The target is the ribosome assembly RNA-binding protein YhbY from a Coxiellaceae bacterium: MNKHELLELRRECHHLKPVIWLGNQGYTDAVAAEIERALDSHELIKIKVNTADKAERDSLANHLCESHHAELIQRIGQTVCIYRESGDNE

The starting design is a 68-residue minibinder: SQETRDLIDEFVRLIKRDPAEGERFFAENNFDNLLILYLKRLVRVTAKHSPALVPVAKARLEAKLAAQ

Co-folded model of the target and the binder:
Amino acid sequence: MNKHELLELRRECHHLKPVIWLGNQGYTDAVAAEIERALDSHELIKIKVNTADKAERDSLANHLCESHHAELIQRIGQTVCIYRESGDNE
Amino acid sequence: SQETRDLIDEFVRLIKRDPAEGERFFAENNFDNLLILYLKRLVRVTAKHSPALVPVAKARLEAKLAAQ
């Protein structure tokens, strides 16, 4: 992804509604399955991470991208936007 | 915007289900002003599910890239 495309997605993230909310139970297998379905459906998704600790939010954002092979687009407050191309395998 | 994101998402859902339904949705809605990455998705999904729309999708992507 080039710099212009990244900047476009970062601007887009400000306008998106979150599709997944991570609550006090954190990153579970059920949440991981939801994230997989959301990436396949939308490619660019916003995830609300409801923790007060910024370091925990940053660590979780990195874990989400690594686990789901997604690019980190932007962190906005308590949300994170991640991107992955949907494959043609469907 | 959320509106253009919802538009591309709905198109992809429809064309995977039934290419004719996706093609009708494309004709009935405004696909102007999509982000480059949404246009790239449009090209990918039409190549797989509705080859008739590929030339239109590619022309939109090329026009957007040329305007940069």
């Amino acid at each position: 992804m080039n710099k212009h495309e990244l900047l476009e997605l970062r601007r887009e993230c400000h306008h998106l509604k979150p599709v997944i909310w991570l609550g006090n139970q954190g990153y579970t297998d059920a949440v991981a399955a939801e994230i997989e379905r959301a990436l396949d459906s939308h490619e660019l998704i916003k995830i609300k991470v409801n923790t007060a600790d910024k370091a925990e939010r940053d660590s979780l954002a990195n874990h989400l991208c690594e686990s789901h092979h997604a690019e980190l687009i932007q962190r906005i407050g308590q949300t994170v936007c991640i991107y992955r191309e949907s494959g043609d395998n469907e | 915007s959320q509106e253009t994101r919802d538009l591309i998402d709905e198109f992809v859902r429809l064309i995977k289900r039934d290419p004719a339904e996706g093609e009708r949705f494309f004709a009935e809605n405004n696909f102007d002003n999509l982000l480059i990455l949404y246009l790239k998705r449009l090209v990918r999904v039409t190549a797989k599910h509705s080859p008739a729309l590929v030339p239109v999708a590619k022309a939109r992507l090329e026009a957007k890239l040329a305007a940069q």

The site is rich in acidic side chains. One target helix presents E5, E8 and E12 around the hydrophobic L9, and these meet binder residues 35 to 40, at the start of the binder's third helix. Farther along, that helix reaches target E43, E85 and D88, while the binder's first helix lies against target L16, K17, H42 and L44. All structures and binding outcomes here are computed predictions, not measurements. Each variant mutates the best binder so far, the incumbent.

L37→H replaces a leucine that rests against target M1, E5 and L9. The variant is predicted to bind worse and is set aside. Histidine keeps only the contact with target L9, probably because a polar ring fits this patch less well than an aliphatic side chain.

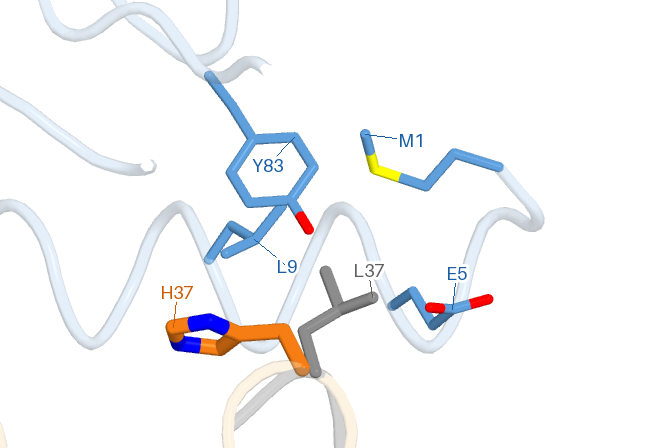
L37→H beside target M1, E5, L9 and Y83, with the old side chain gray, the new one orange and target residues blue. Throughout, dashed lines are the polar contacts of just the one model drawn; the text follows the consensus of the predictions, so the two can differ.

I36→V shortens the neighboring isoleucine, which lies against target E5 and E8 and hydrogen-bonds to E8 through its backbone. Predicted binding is essentially unchanged, so the incumbent stays. Valine keeps the backbone bond without the packing, suggesting that this packing contributes little.

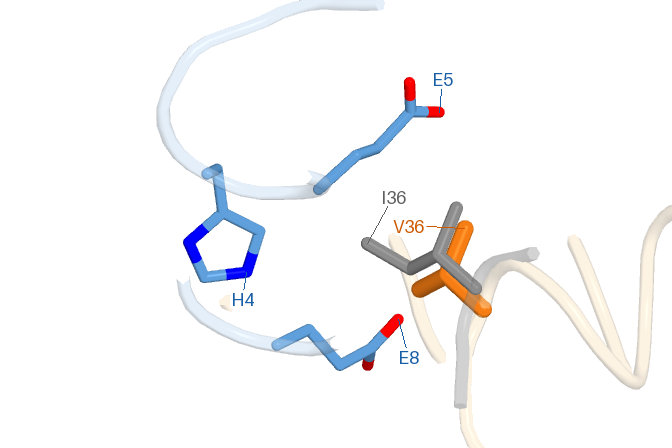
I36→V near target H4, E5 and E8.

I36→K puts a positive charge at the same spot, beside target E5 and E8. Predicted affinity decreases. Lysine retains the backbone bond but forms no salt bridge, and binder L37 loses touch with target M1 and E5. Nearby acids do not guarantee a partner for a charge, and a β-branched hydrophobic residue may support this stretch better.

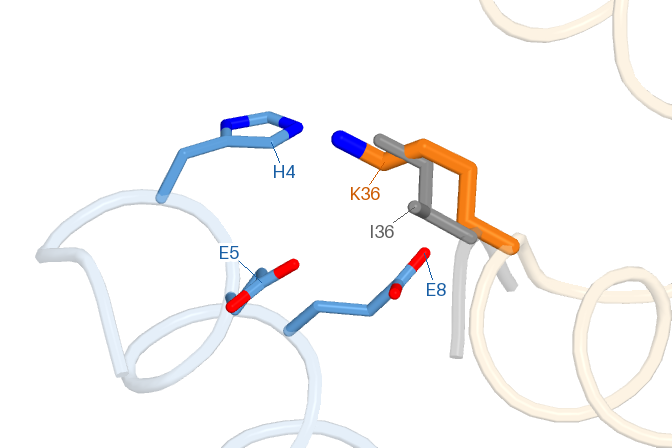
I36→K near target H4, E5 and E8.

R44→E reverses the charge of an arginine that forms salt bridges with target E43 and E85. The result is a large predicted loss. The binder can no longer be placed reliably on the target, plausibly because the glutamate is repelled by the acids it faces.

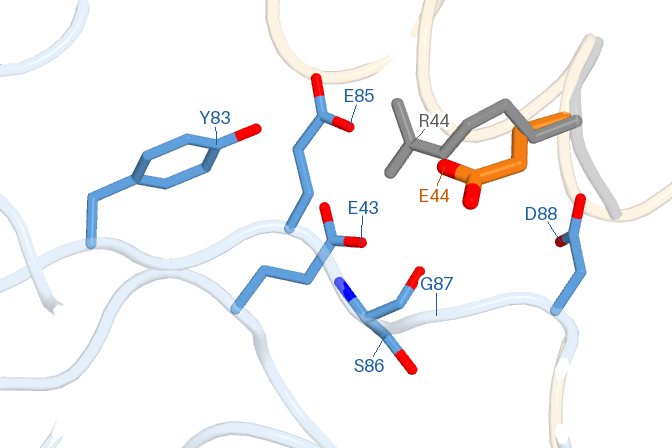
R44→E laid onto the earlier design's pose, near target E43, E85 and D88.

T4→R changes a first-helix threonine that only grazes target E12. The modelled interaction gets stronger, and this variant becomes the incumbent. Arginine forms a salt bridge with that glutamate, apparently supplying the reach and charge that threonine lacks.

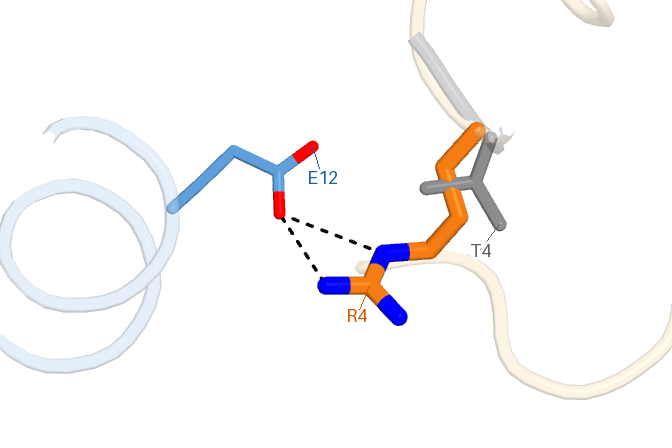
T4→R beside target E12.

R44→E is now applied to the new incumbent, where the arginine pairs with target E43, E85 and D88. Predicted binding is again sharply reduced. No dependable complex emerges, so the added arginine at binder position 4 does not seem to offset a charge reversal here.

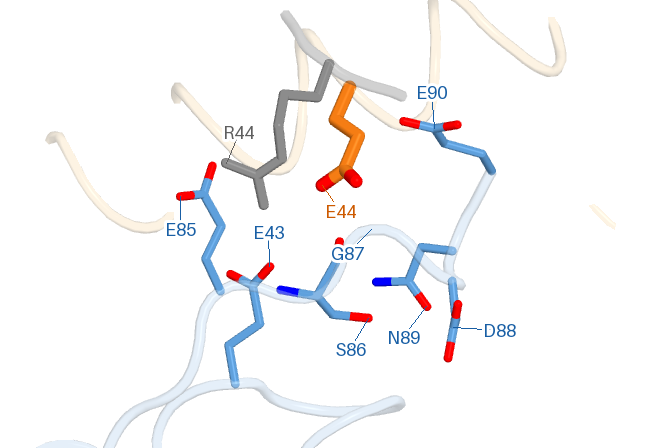
R44→E among target residues including E43, E85 and D88.

R60→L replaces a fourth-helix arginine that has no lasting contact with the target. It brings a predicted gain and is carried forward. Leucine does not engage the target either. Elsewhere, binder Q2 gains packing with target K17 and binder K48 bonds to the backbone of target D88, while salt bridges to D88 and a hydrogen bond to target E12 disappear. These mixed shifts do not explain the gain.

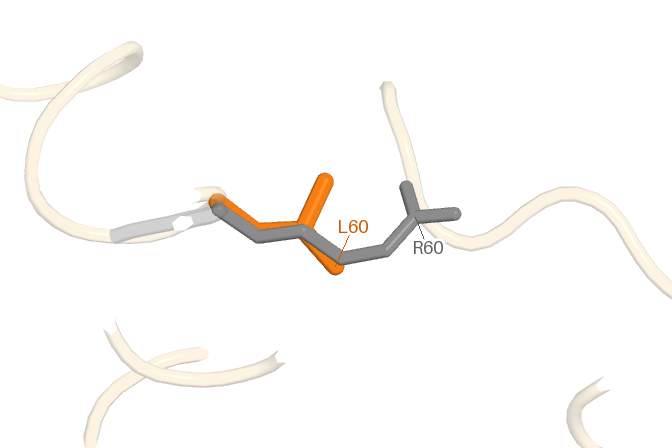
R60→L, with no target residue close enough to show.

L35→F enlarges a loop leucine that sits against target E8, L9 and E12. Predicted affinity falls steeply. The ring still touches both glutamates but misses target L9, and binder Q2 loses its contacts with target L16 and K17. The extra bulk may shift how the whole binder sits.

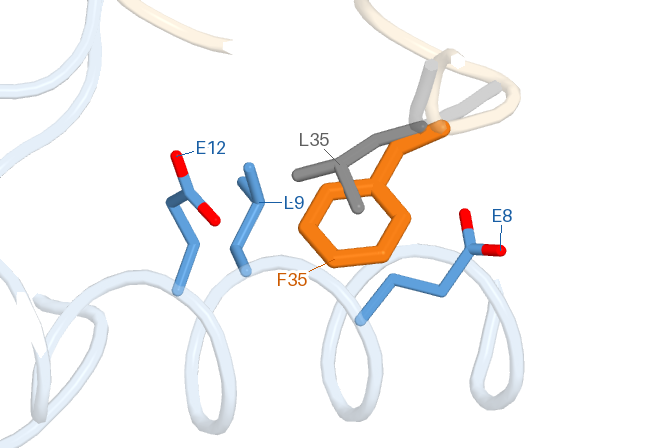
L35→F against target E8, L9 and E12.

L37→F places the same ring where leucine now contacts target M1, E5, L9 and Y83. This variant is predicted to bind much worse. Phenylalanine lies instead against target E8, L9, E12 and L44, with a backbone bond to E8, and binder Q2 loses packing. Together with the histidine result, this suggests that leucine's shape matters and that hydrophobicity alone is not enough.

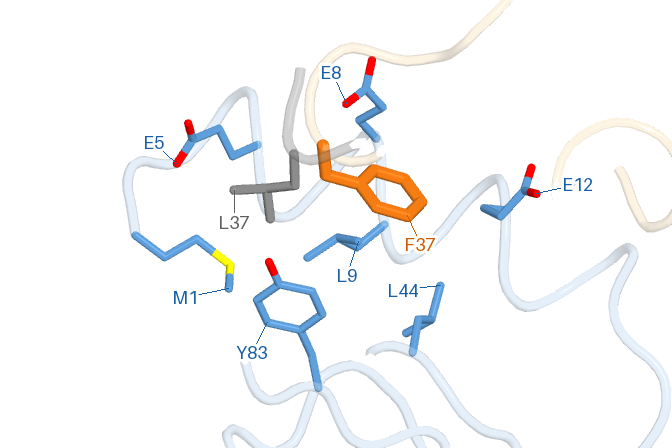
L37→F among target M1, E5, E8, L9, E12, L44 and Y83.

S1→Q lengthens the binder's first residue, which just brushes target H15. The modelled interaction gets far weaker. Glutamine makes only glancing contact with target E12 and H15, while binder Q2 loses its hydrogen bond and packing with target K17. Disturbing that neighbor may contribute, though it hardly accounts for so large an effect.

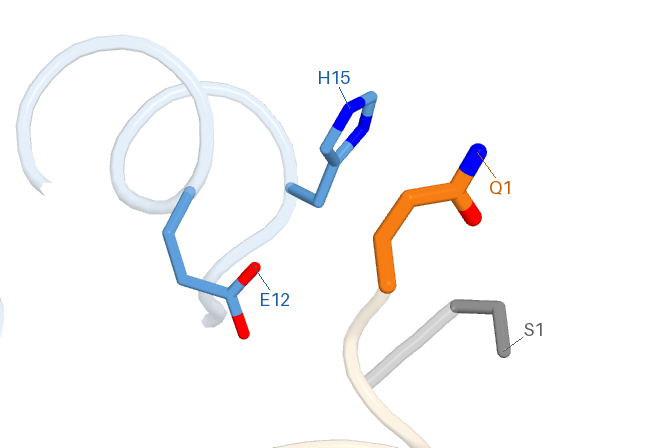
S1→Q near target E12 and H15, with the old binder laid onto the new pose.

R44→Y puts an uncharged aromatic residue in place of the arginine paired with target E43 and E85. Predicted affinity decreases sharply. How this variant sits on the target is uncertain, so its contacts cannot be read. Since tyrosine adds no negative charge, losing the positive one may be damaging in itself, although the ring's bulk could also play a part.

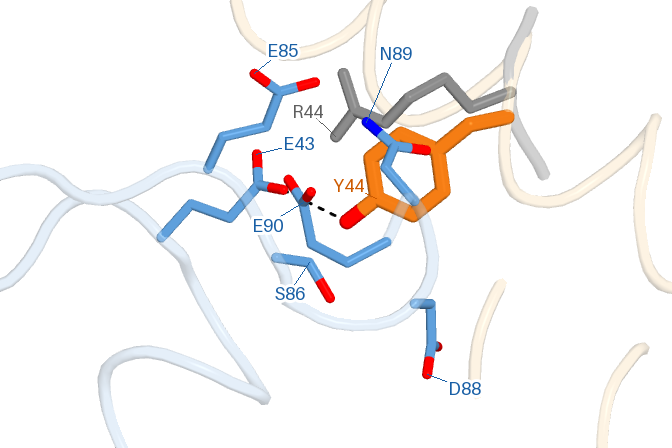
R44→Y among target residues including E43, E85 and D88.

D9→N neutralizes an aspartate that hydrogen-bonds to target H42 and lies against it. A large predicted loss follows. Asparagine preserves both interactions, so the contacts offer little explanation. One possibility is that a charged carboxylate is a better partner for the histidine than an amide is.

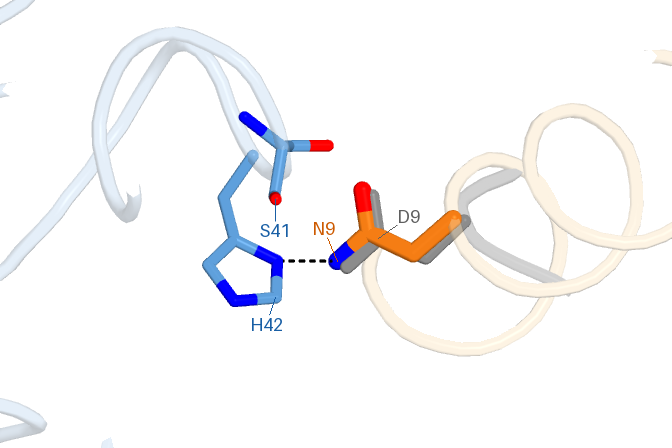
D9→N beside target S41 and H42.

K40→R exchanges one basic residue for another at a salt bridge with target E5. Predicted binding is greatly reduced. The bridge persists, and the only contact lost is a hydrogen bond from binder K48 to the backbone of target D88. The cause is unclear, but a conservative mutation is evidently not always harmless.

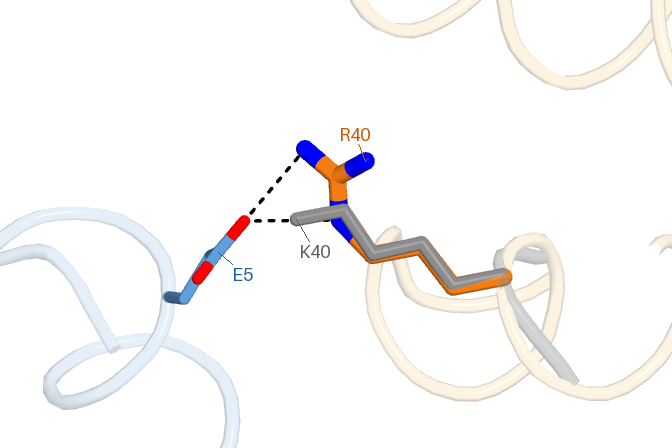
K40→R facing target E5.

R5→Q alters an arginine that lies against target L16 and H42 and hydrogen-bonds to the backbone of target L44. Predicted affinity increases, making this the incumbent. Glutamine gives up target H42 but keeps the other contacts, while binder K16 and R41 gain contacts with target D88, including a salt bridge from K16. The shorter, neutral side chain may do the essential job while letting the binder settle more favorably.

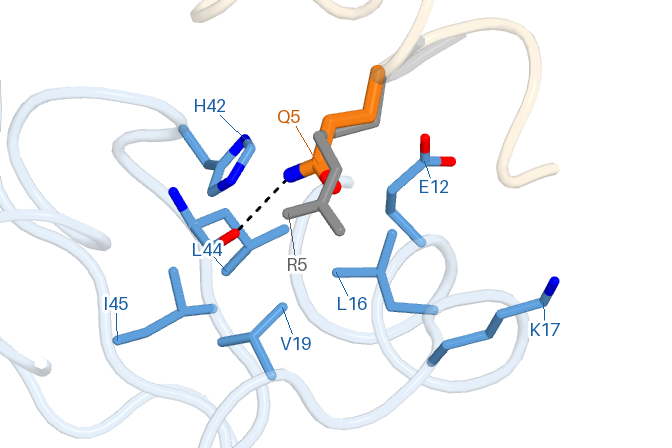
R5→Q among target residues including L16, H42 and L44.

R4→V substitutes a small hydrophobic residue for the arginine paired with target E12. The variant is predicted to bind worse. Like the original threonine, valine scarcely reaches the glutamate, and binder Y38 also loses its contacts with it. The threonine and valine results both point to a need for a long, positive side chain here.

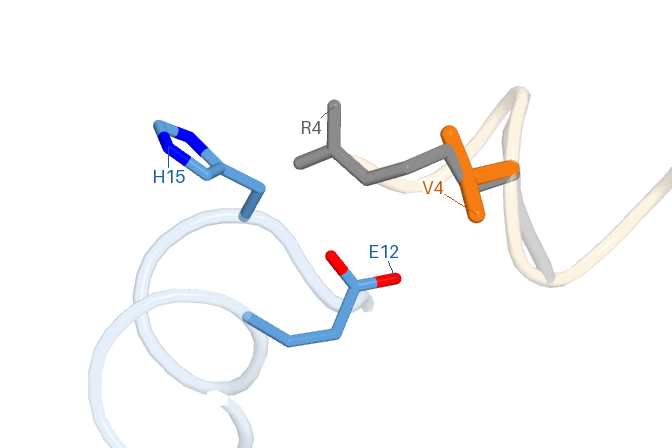
R4→V near target E12 and H15.

R44→K puts lysine in place of the arginine bridging to target E43, E85 and D88. Predicted affinity stays about level, and the incumbent keeps its arginine. Lysine pairs with and rests against target E85 alone, which suggests that positive charge here matters more than the full network of bridges.

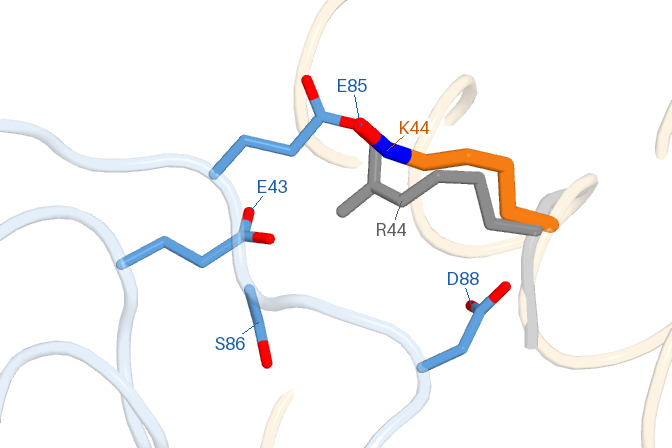
R44→K near target E43, E85, S86 and D88.

Y38→L replaces a tyrosine that lies against target E12 and hydrogen-bonds to it. The modelled interaction gets much weaker, and no reliable arrangement of the complex is found. Leucine has neither the hydroxyl nor the flat ring. The ring may be the greater loss, since R44→K also drops this hydrogen bond with no clear predicted cost.

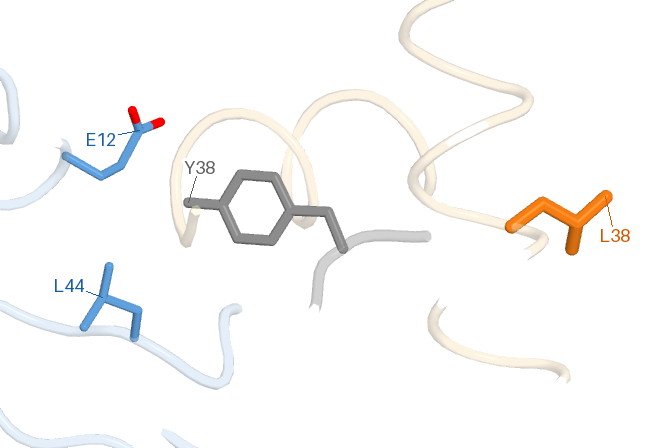
Y38→L laid onto the earlier design's pose, near target E12 and L44.

V12→M lengthens a first-helix valine that only skims target D88. Predicted binding is about the same, and the mutation is not kept. Methionine finds no lasting partner on the target, so this position probably lies at the fringe of the interface.

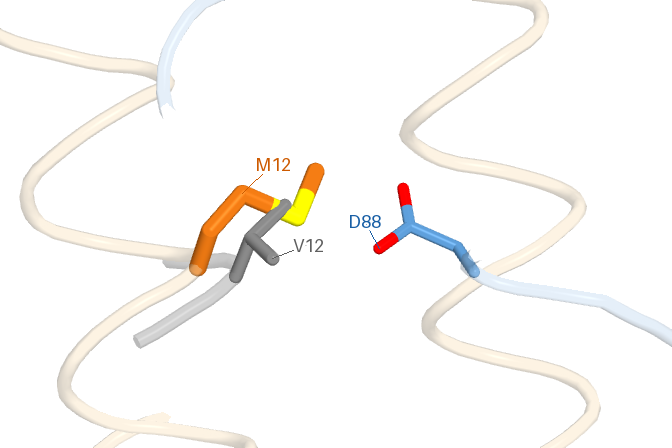
V12→M near target D88.

The best design overall carries T4→R + R5→Q + R60→L. It is predicted to bind far better than the starting design, and its interface is modelled with confidence.

Its sequence is: SQERQDLIDEFVRLIKRDPAEGERFFAENNFDNLLILYLKRLVRVTAKHSPALVPVAKALLEAKLAAQ

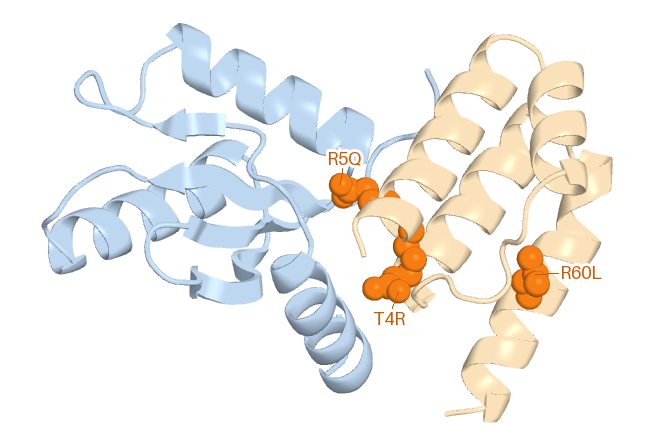
The whole final complex, with the target pale blue, the binder pale orange and the side chains of T4→R + R5→Q + R60→L as orange spheres.

Against this target, the predictions favor positive charges placed where they can reach an acid. Binder position 44 needs arginine or lysine facing the cluster around target E85, position 4 does best with arginine reaching target E12, and position 40 prefers lysine to arginine opposite target E5. Binder K16, R41 and K64 add further salt bridges in the final model, though no variant tests them.

The predictions also favor a close fit against the target helix bearing L9 and E12: leucine at binder positions 35 and 37, isoleucine or valine at 36, and tyrosine at 38. On the binder's first helix, they prefer glutamine at 5, against target L16 and the L44 backbone, and aspartate at 9, against target H42. Serine at binder position 1 and leucine at 60 are favored for reasons the contacts leave unclear. The changes to avoid in the binder, by these predictions, are removing the charge at 4, 9 or 44, putting a ring at 35 or 37, adding lysine at 36, and trading the tyrosine at 38 for leucine.